Nanobody substitutions against a bacterial acetyltransferase

A tryptophan on a strand near the start of the chain is the landmark of this site on a bacterial GCN5-related N-acetyltransferase. The site also takes in a helix bearing charged side chains and the neighbouring loops. All structures and binding changes described here are predictions from a computational model, not observations.

Target sequence: MVMEWKHLDYVISDDKSLINPAAVHGFLRTSYWAADRSLEIVQKSIENSLCFGVYLDGEQVGFARAVTDGATTAFLADVIIEQSHRGRGLGKKVVAAAMEHPQIAELTHILKTKDAHGLYEQFGFIRSEFMIKRR

Starting nanobody: QWQLVESGGGLVQAGGSLRLSCTASGFTFSLKNMAWYRQTAGNEREWVAFIFDEGSPAYAKSVKGRFTISRDNAKNTVYLQMNSLKPEDTAVYYCATRRIFAGGRSRFHWGQGTPVTVSS

Folding the sequences together gives this model.
């Protein structure tokens, strides 16, 4: 399904053909959670996820993805806006677009965050327990 | 109690226009994002359009350029202006909003729907 959301002069889209993997890789290199992720892994993650790009005049300036089976759970990951475009509500809008996406809107949403709890709590996320086995 | 009441549906010839309304009560409308969905018999509900609390819209590809979602927070009402209607737009149209419950649970709250028939 191809869906578009508008915010100011920006467009948010779930169309994977618009995603630039090199741009996403570059955004993620500035993150604390994915700075060392290879382009190959970025591409594979895009191929296997519901993805959202944020665009200004056709240039990708942001990204989010949801790992999902379409039935029970969606894991929201890699929510990131290019640094020069932050402070304009784009992160909140791309999260809202993901959470309201028809394929996952009615599922349980899970995420991991170090420092964005206030953002996600606005959407009704609560802190909870999970276990991690690192690779 | 939360209520969403759709109106404005009906029978229209292909190429015609209709304006749907959805009036809300029981919650603070100005703080809620609103959506329109539609459903044909035997199928899952299909997303049509979405509007953020501050008025920014989103559209499904099949309706972009033909449908316009808008809101009037003073009237607790969301609208769907449907132009250049096609027989494929025939459905029951529902408005919806997300309701959040304790424990991080949420679900859509739905109106009862308003039927739209587009004849060829």
């Amino acid at each position: 399904m191809v869906m578009e959301w508008k915010h100011l002069d920006y467009v948010i889209s779930d169309d994977k053909s618009l995603i630039n993997p090199a741009a996403v890789h570059g955004f993620l290199r500035t993150s604390y959670w994915a700075a060392d992720r290879s382009l190959e892994i970025v591409q594979k993650s895009i191929e296997n996820s519901l993805c959202f790009g944020v665009y200004l005049d056709g240039e990708q300036v942001g990204f989010a993805r949801a790992v999902t089976d379409g039935a029970t759970t969606a894991f929201l990951a890699d929510v990131i806006i290019e640094q020069s475009h932050r402070g304009r509500g784009l992160g909140k809008k791309v999260v809202a677009a993901a959470m309201e996406h028809p394929q996952i809107a009615e599922l349980t949403h899970i995420l991991k965050t170090k420092d964005a709890h206030g953002l996600y709590e606005q959407f009704g996320f609560i802190r909870s327990e999970f276990m991690i086995k690192r690779r | 109690q939360w209520q969403l009441v759709e109106s404005g549906g009906g029978l229209v010839q292909a190429g015609g226009s209709l304006r749907l309304s959805c009036t809300a009560s029981g919650f603070t409308f100005s703080l809620k994002n609103m959506a329109w969905y539609r459903q044909t018999a035997g199928n899952e509900r299909e997303w049509v359009a979405f509007i953020f609390d501050e008025g920014s819209p989103a559209y499904a590809k099949s309706v972009k350029g033909r449908f316009t979602i808008s809101r009037d927070n003073a009237k607790n009402t969301v609208y769907l202006q449907m132009n250049s209607l096609k027989p494929e737009d025939t459905a029951v149209y529902y408005c919806a909003t997300r309701r959040i419950f304790a424990g991080g649970r949420s679900r859509f709250h739905w109106g009862q729907g308003t039927p739209v028939t587009v004849s060829s």

Numbering runs sequentially along each chain, with no antibody scheme. Residues belong to the nanobody unless marked as the target's. At the start, the CDR2 loop lies along target Glu4, Trp5 and Lys6, while CDR3 meets the region around target Glu100 and Ala105. Each variant is compared with the baseline, the best design so far, and inherits its substitutions.

Serine 56 to phenylalanine in CDR2, together with arginine 107 to threonine in CDR3, is predicted to diminish binding. Ser56 only grazes target Lys6 and His7, and Arg107 has no consistent partner. The variant cannot be placed reliably on the target, so contacts offer no explanation, and neither substitution is kept.

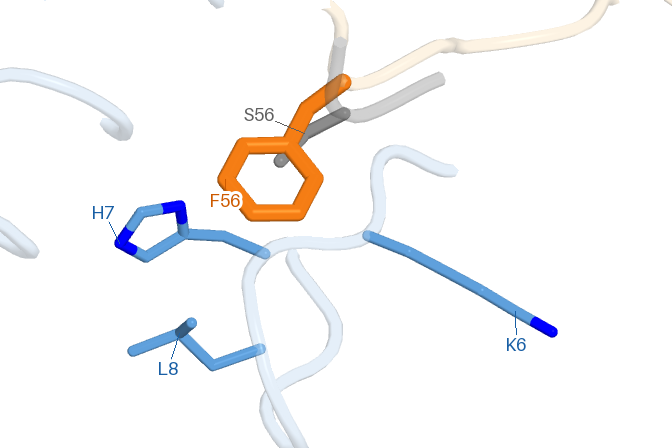
Serine 56 to phenylalanine, with the old side chain in gray, the new one in orange, and target Lys6, His7 and Leu8 in blue. The close-ups each come from a single predicted structure, whose polar contacts are dashed; the text counts only contacts that most of the models share.

Serine 56 to aspartate leaves predicted binding about the same. The new carboxylate forms a salt bridge with target Lys93, but Glu54 already pairs with that lysine, so a second acid may add little. Ser56 stays.

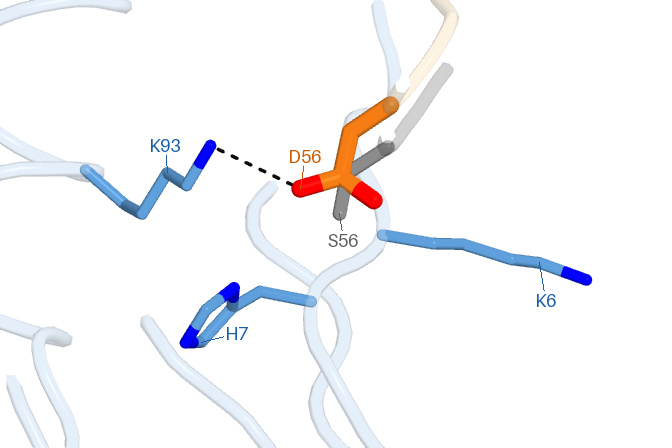
Serine 56 to aspartate, with target Lys6, His7 and Lys93.

Glycine 103 to glutamate, in CDR3, makes no appreciable difference to predicted binding. Either residue merely brushes target Ile126, suggesting that the added charge finds no partner. The glycine is retained.

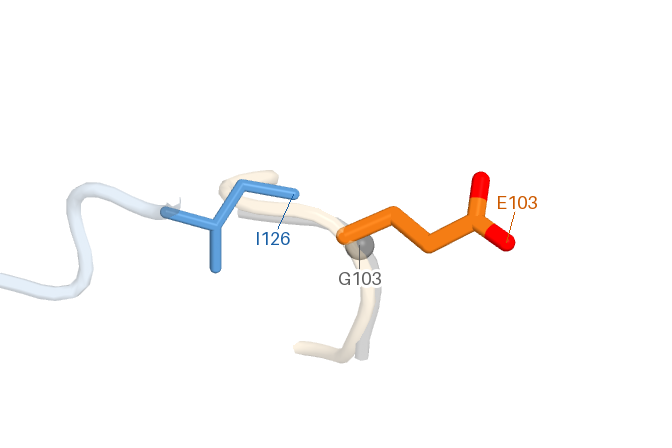
Glycine 103 to glutamate, with target Ile126.

Arginine 98 to leucine, also in CDR3, is predicted to boost binding greatly. Arginine packs against target Glu100, forms a salt bridge with it, and hydrogen bonds to the backbone of target Met99 and Ala105. Leucine keeps only the packing, but Asn33 in CDR1 now rests against target Glu100 and hydrogen bonds to it, while framework Tyr37 meets target Pro102. Burying a charge means stripping away its water, and arginine's polar bonds may not repay that cost here. A compact nonpolar side chain may also let its neighbours settle closer. This variant becomes the baseline.

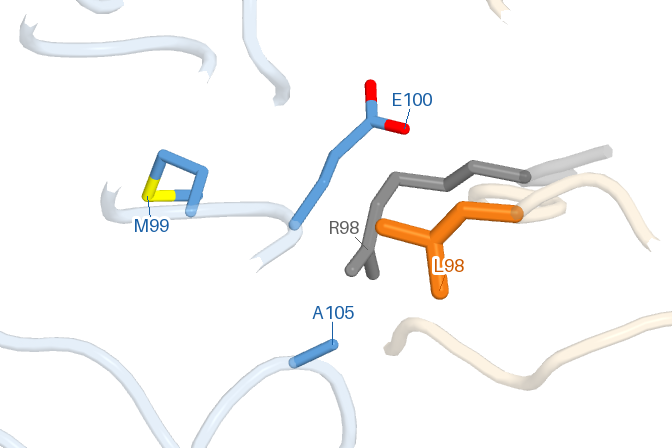
Arginine 98 to leucine, with target Met99, Glu100 and Ala105.

With alanine 58 to glycine in CDR2, the prediction is a large boost in binding. Alanine leans on target Trp5, whereas glycine only skims target Glu4 and Trp5. Framework Glu46 gains contact with target Met1, although Phe52 leaves target Ala96 and Ser56 loses a hydrogen bond to the backbone of target Lys6. Position 58 lies between Pro57 and Tyr59, which both bond to the target strand backbone to backbone, so removing the methyl group plausibly eases the fit of the two chains. Gly58 joins Leu98 in the baseline.

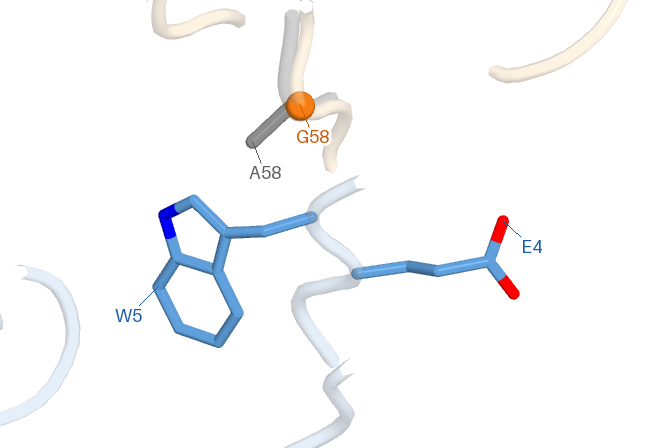
Alanine 58 to glycine, with target Glu4 and Trp5.

Combining tyrosine 59 to arginine in CDR2 with glycine 103 to leucine leaves predicted binding essentially unchanged. Arg59 preserves the backbone hydrogen bond to target Glu4 and adds a salt bridge to it, but also brings positive charge close to target Lys6. Leu103 makes fuller contact with target Ile126. Attraction and repulsion may cancel, though the two substitutions cannot be judged separately. Neither is carried forward.

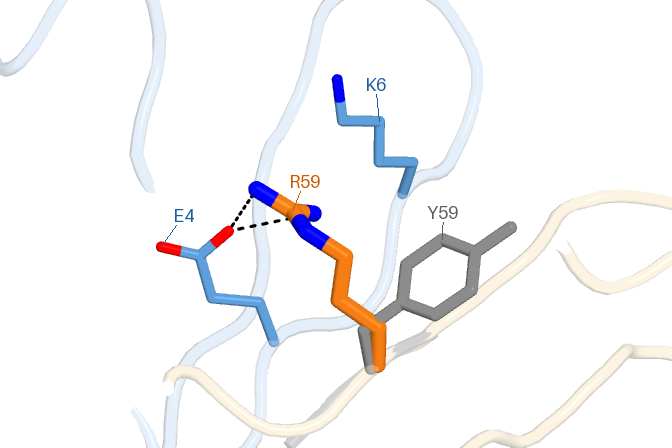
Tyrosine 59 to arginine, with target Glu4 and Lys6.

Arginine 107 to histidine and phenylalanine 108 to tyrosine, both in CDR3, are together predicted to diminish binding. In this baseline Arg107 hydrogen bonds to the backbone of target Glu106, a residue that histidine hardly reaches. Tyr108 keeps the phenylalanine's contacts with target Ala105 and Glu106 and adds a hydrogen bond to the backbone of target Glu100. The loss at 107 may outweigh that addition, and the baseline stands.

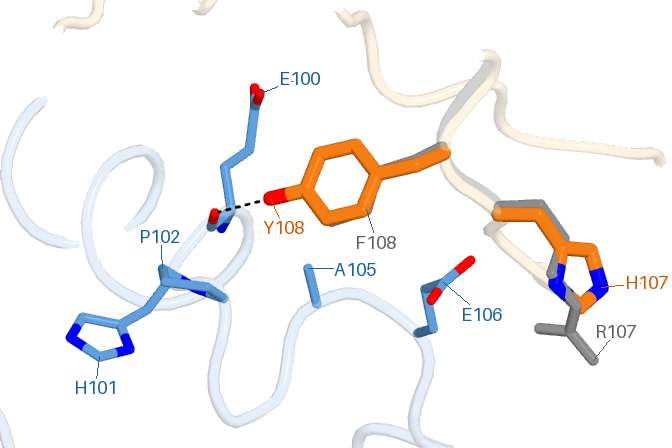
Arginine 107 to histidine and phenylalanine 108 to tyrosine, with target Glu100, Ala105 and Glu106.

Tyrosine 59 to tryptophan, paired with glycine 104 to threonine in CDR3, is predicted to boost binding. Tryptophan retains the backbone bond to target Glu4, adds another hydrogen bond to it, and lies against both target Glu4 and Lys6. A broad, uncharged ring with an NH donor seems well suited to these oppositely charged neighbours. Thr104 gives up glycine's faint contact with target Gly124, but Gly103 now makes a backbone hydrogen bond to that residue, and Arg105 packs against target Glu106. Threonine may therefore help by reshaping the loop. The credit cannot be divided, and both substitutions enter the baseline.

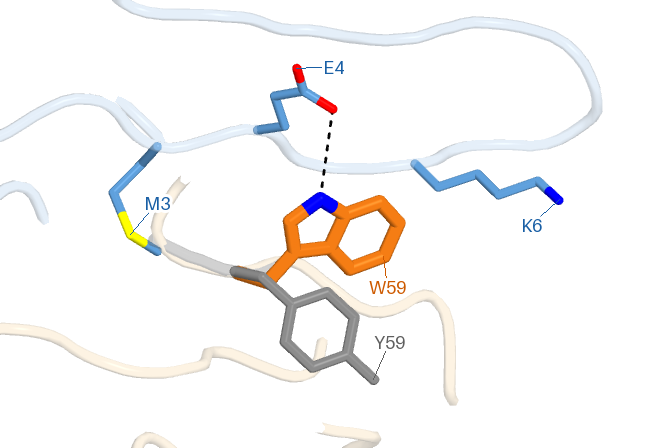
Tyrosine 59 to tryptophan, with target Met3, Glu4 and Lys6.

Glycine 58 to lysine is predicted to diminish binding sharply. Lysine packs against target Met3, which glycine only grazes, but Glu46 loses target Met1 and framework Trp47 loses target Trp5 and His101. The long side chain probably props the surfaces apart, and Gly58 stays.

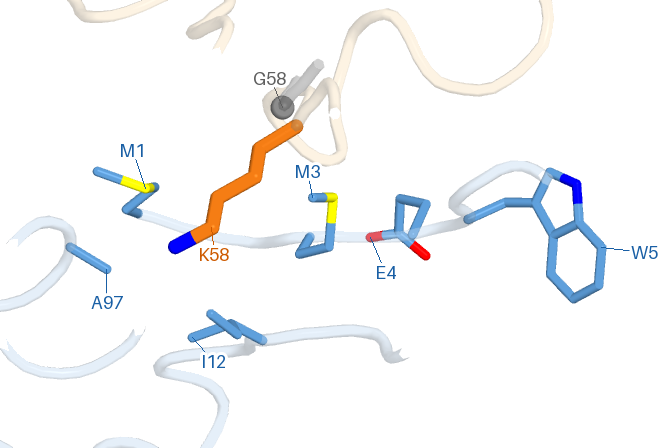
Glycine 58 to lysine, with target residues including Met1, Met3, Glu4 and Trp5.

For leucine 98 to arginine with arginine 107 to lysine, the prediction is greatly diminished binding. Arg98 recovers its salt bridge with target Glu100, Lys107 rests on target Glu106, and Ser106 bonds to the backbone of target Ala105. However, Asn33 no longer packs against target Glu100, Trp47 leaves target His101, and Gly103 loses its bond to target Gly124. The earlier single substitution at 98 points to that arginine as the likely main cause. The baseline is unchanged.

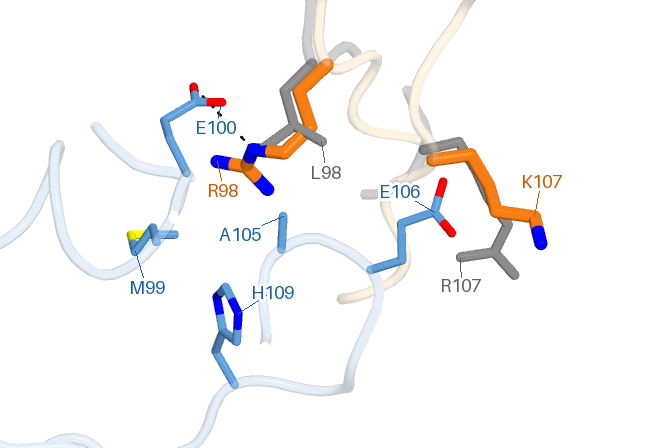
Leucine 98 to arginine and arginine 107 to lysine, with target Glu100, Ala105 and Glu106.

Phenylalanine 52 to arginine in CDR2, with serine 106 to tyrosine in CDR3, is predicted to diminish binding severely. Phe52 sits against target Trp5 and Lys93, while Ser106 lightly touches target Ala105 and Glu106. Putting a positive charge beside a lysine could be costly, but the variant has no dependable modelled placement and the tyrosine may contribute too. Both are set aside.

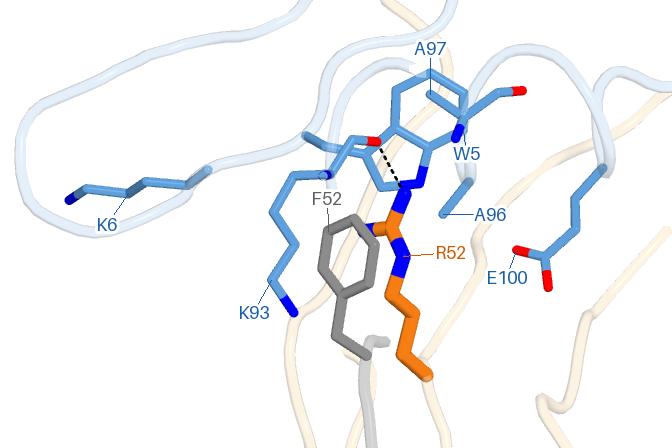
Phenylalanine 52 to arginine, with target residues including Trp5, Lys93 and Glu100.

Serine 106 to phenylalanine plus phenylalanine 108 to histidine is predicted to diminish binding. Despite its size, Phe106 makes only glancing contacts. His108 adds a hydrogen bond to target Glu106 but loses the packing against target Ala105. Elsewhere, Phe52 and Arg107 gain contacts while Trp47, Glu54 and Gly103 lose some. The more polar ring at 108 may cover the target's alanine poorly, although the pair does not isolate this effect. Neither is adopted.

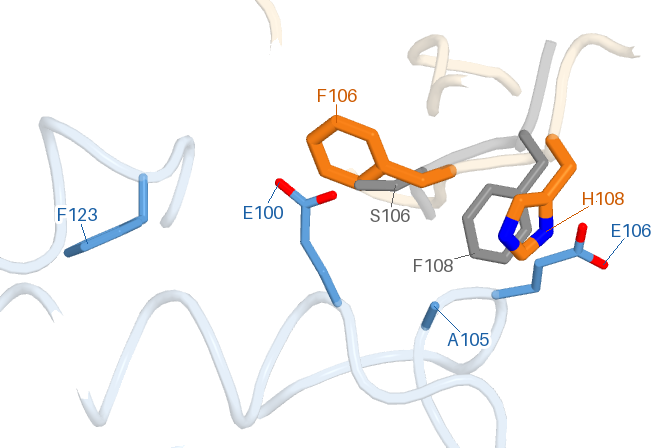
Serine 106 to phenylalanine and phenylalanine 108 to histidine, with target Glu100, Ala105, Glu106 and Phe123.

Glutamate 54 to aspartate, in CDR2, has little effect on predicted binding. The shorter acid stops packing against target Lys93 but preserves the salt bridge, suggesting that the extra length matters little. Glu54 remains.

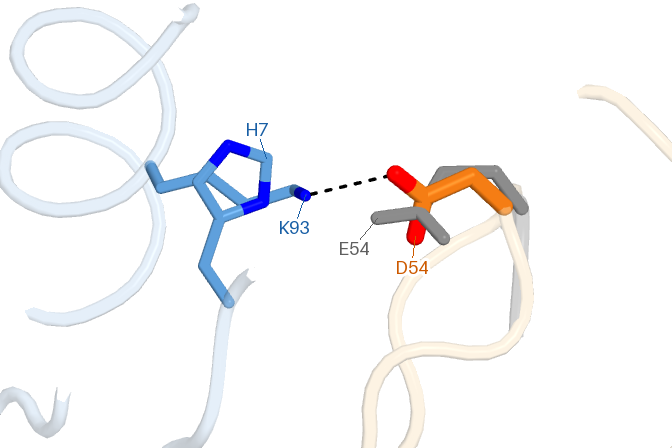
Glutamate 54 to aspartate, with target His7 and Lys93.

Arginine 107 to serine, on its own, is predicted to diminish binding. Both residues scarcely touch target Glu106, so direct contact does not explain the result. Nearby, Gly103 loses its bond to target Gly124 and Arg105 comes away from target Glu106. Arg107 may support the shape of CDR3, and it is kept.

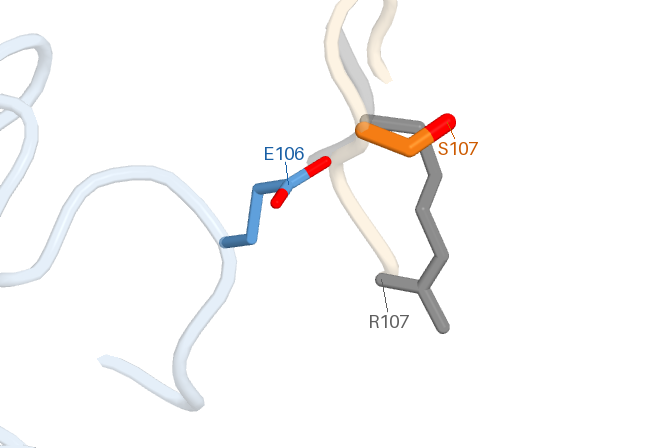
Arginine 107 to serine, with target Glu106.

After alanine 102 to arginine in CDR3, predicted binding holds about level. Arginine packs against target Ile126, which alanine only brushes, while Glu46 loses contact with target Met1. These changes may offset each other, and the baseline keeps Ala102.

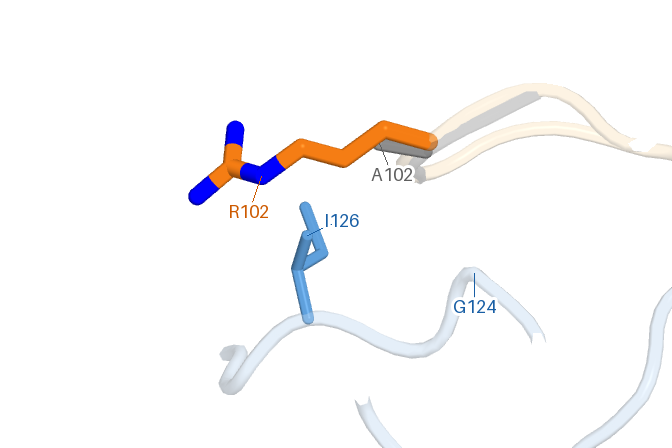
Alanine 102 to arginine, with target Gly124 and Ile126.

Glycine 58 to aspartate is predicted to diminish binding greatly. Aspartate presses against target Met3, Glu4 and Trp5 and hydrogen bonds to the strand's backbone, and Asp53 and Ser56 gain polar contacts as well. Yet Glu46 and Trp47 lose the same contacts as they do with lysine at 58. Since alanine, lysine and aspartate all fare much worse than glycine, the likely problem is having a side chain here at all, whatever its charge. Gly58 is retained.

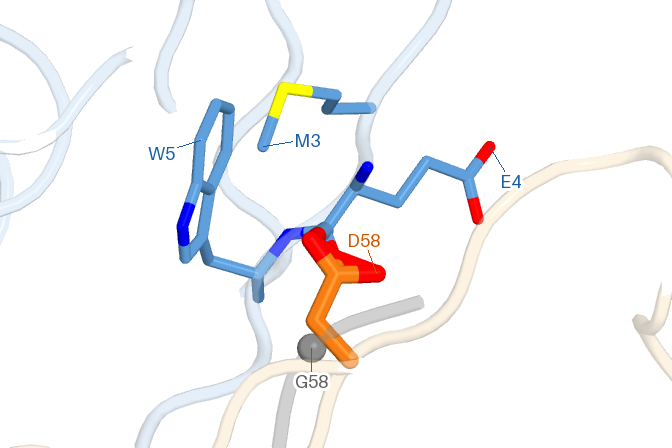
Glycine 58 to aspartate, with target Met3, Glu4 and Trp5.

The best design overall carries alanine 58 to glycine, tyrosine 59 to tryptophan, arginine 98 to leucine and glycine 104 to threonine. It is predicted to bind far better than the start, and its interface is modelled with confidence.

Final nanobody: QWQLVESGGGLVQAGGSLRLSCTASGFTFSLKNMAWYRQTAGNEREWVAFIFDEGSPGWAKSVKGRFTISRDNAKNTVYLQMNSLKPEDTAVYYCATLRIFAGTRSRFHWGQGTPVTVSS

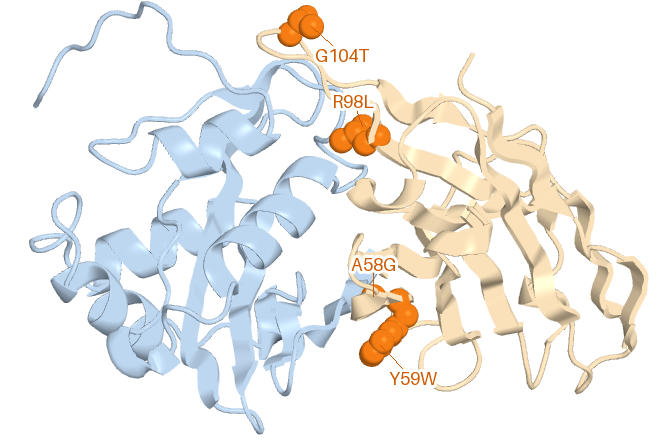
The whole final complex, with the target in pale blue, the nanobody in pale orange, and side chains that differ from the start as orange spheres.

Along the target strand, the predictions favor close backbone pairing through Pro57, Trp59 and Lys61, with glycine at 58. Aromatic Trp47, Phe50 and Phe52 gather around target Trp5, Lys64 pairs with target Glu4, and either acid at 54 serves target Lys93. Tryptophan at 59 is favored in combination with threonine at 104.

Against target Glu100, the predictions favor nonpolar leucine at 98, with Asn33 supplying the hydrogen bond. They also support keeping Arg107 in CDR3 and, less certainly, Phe108 over target Ala105 and Glu106, while positions 102 and 103 tolerate larger residues. The clearest things to avoid are a side chain at 58 and arginine at 98, where attractive local contacts appear to come at the expense of the surrounding fit.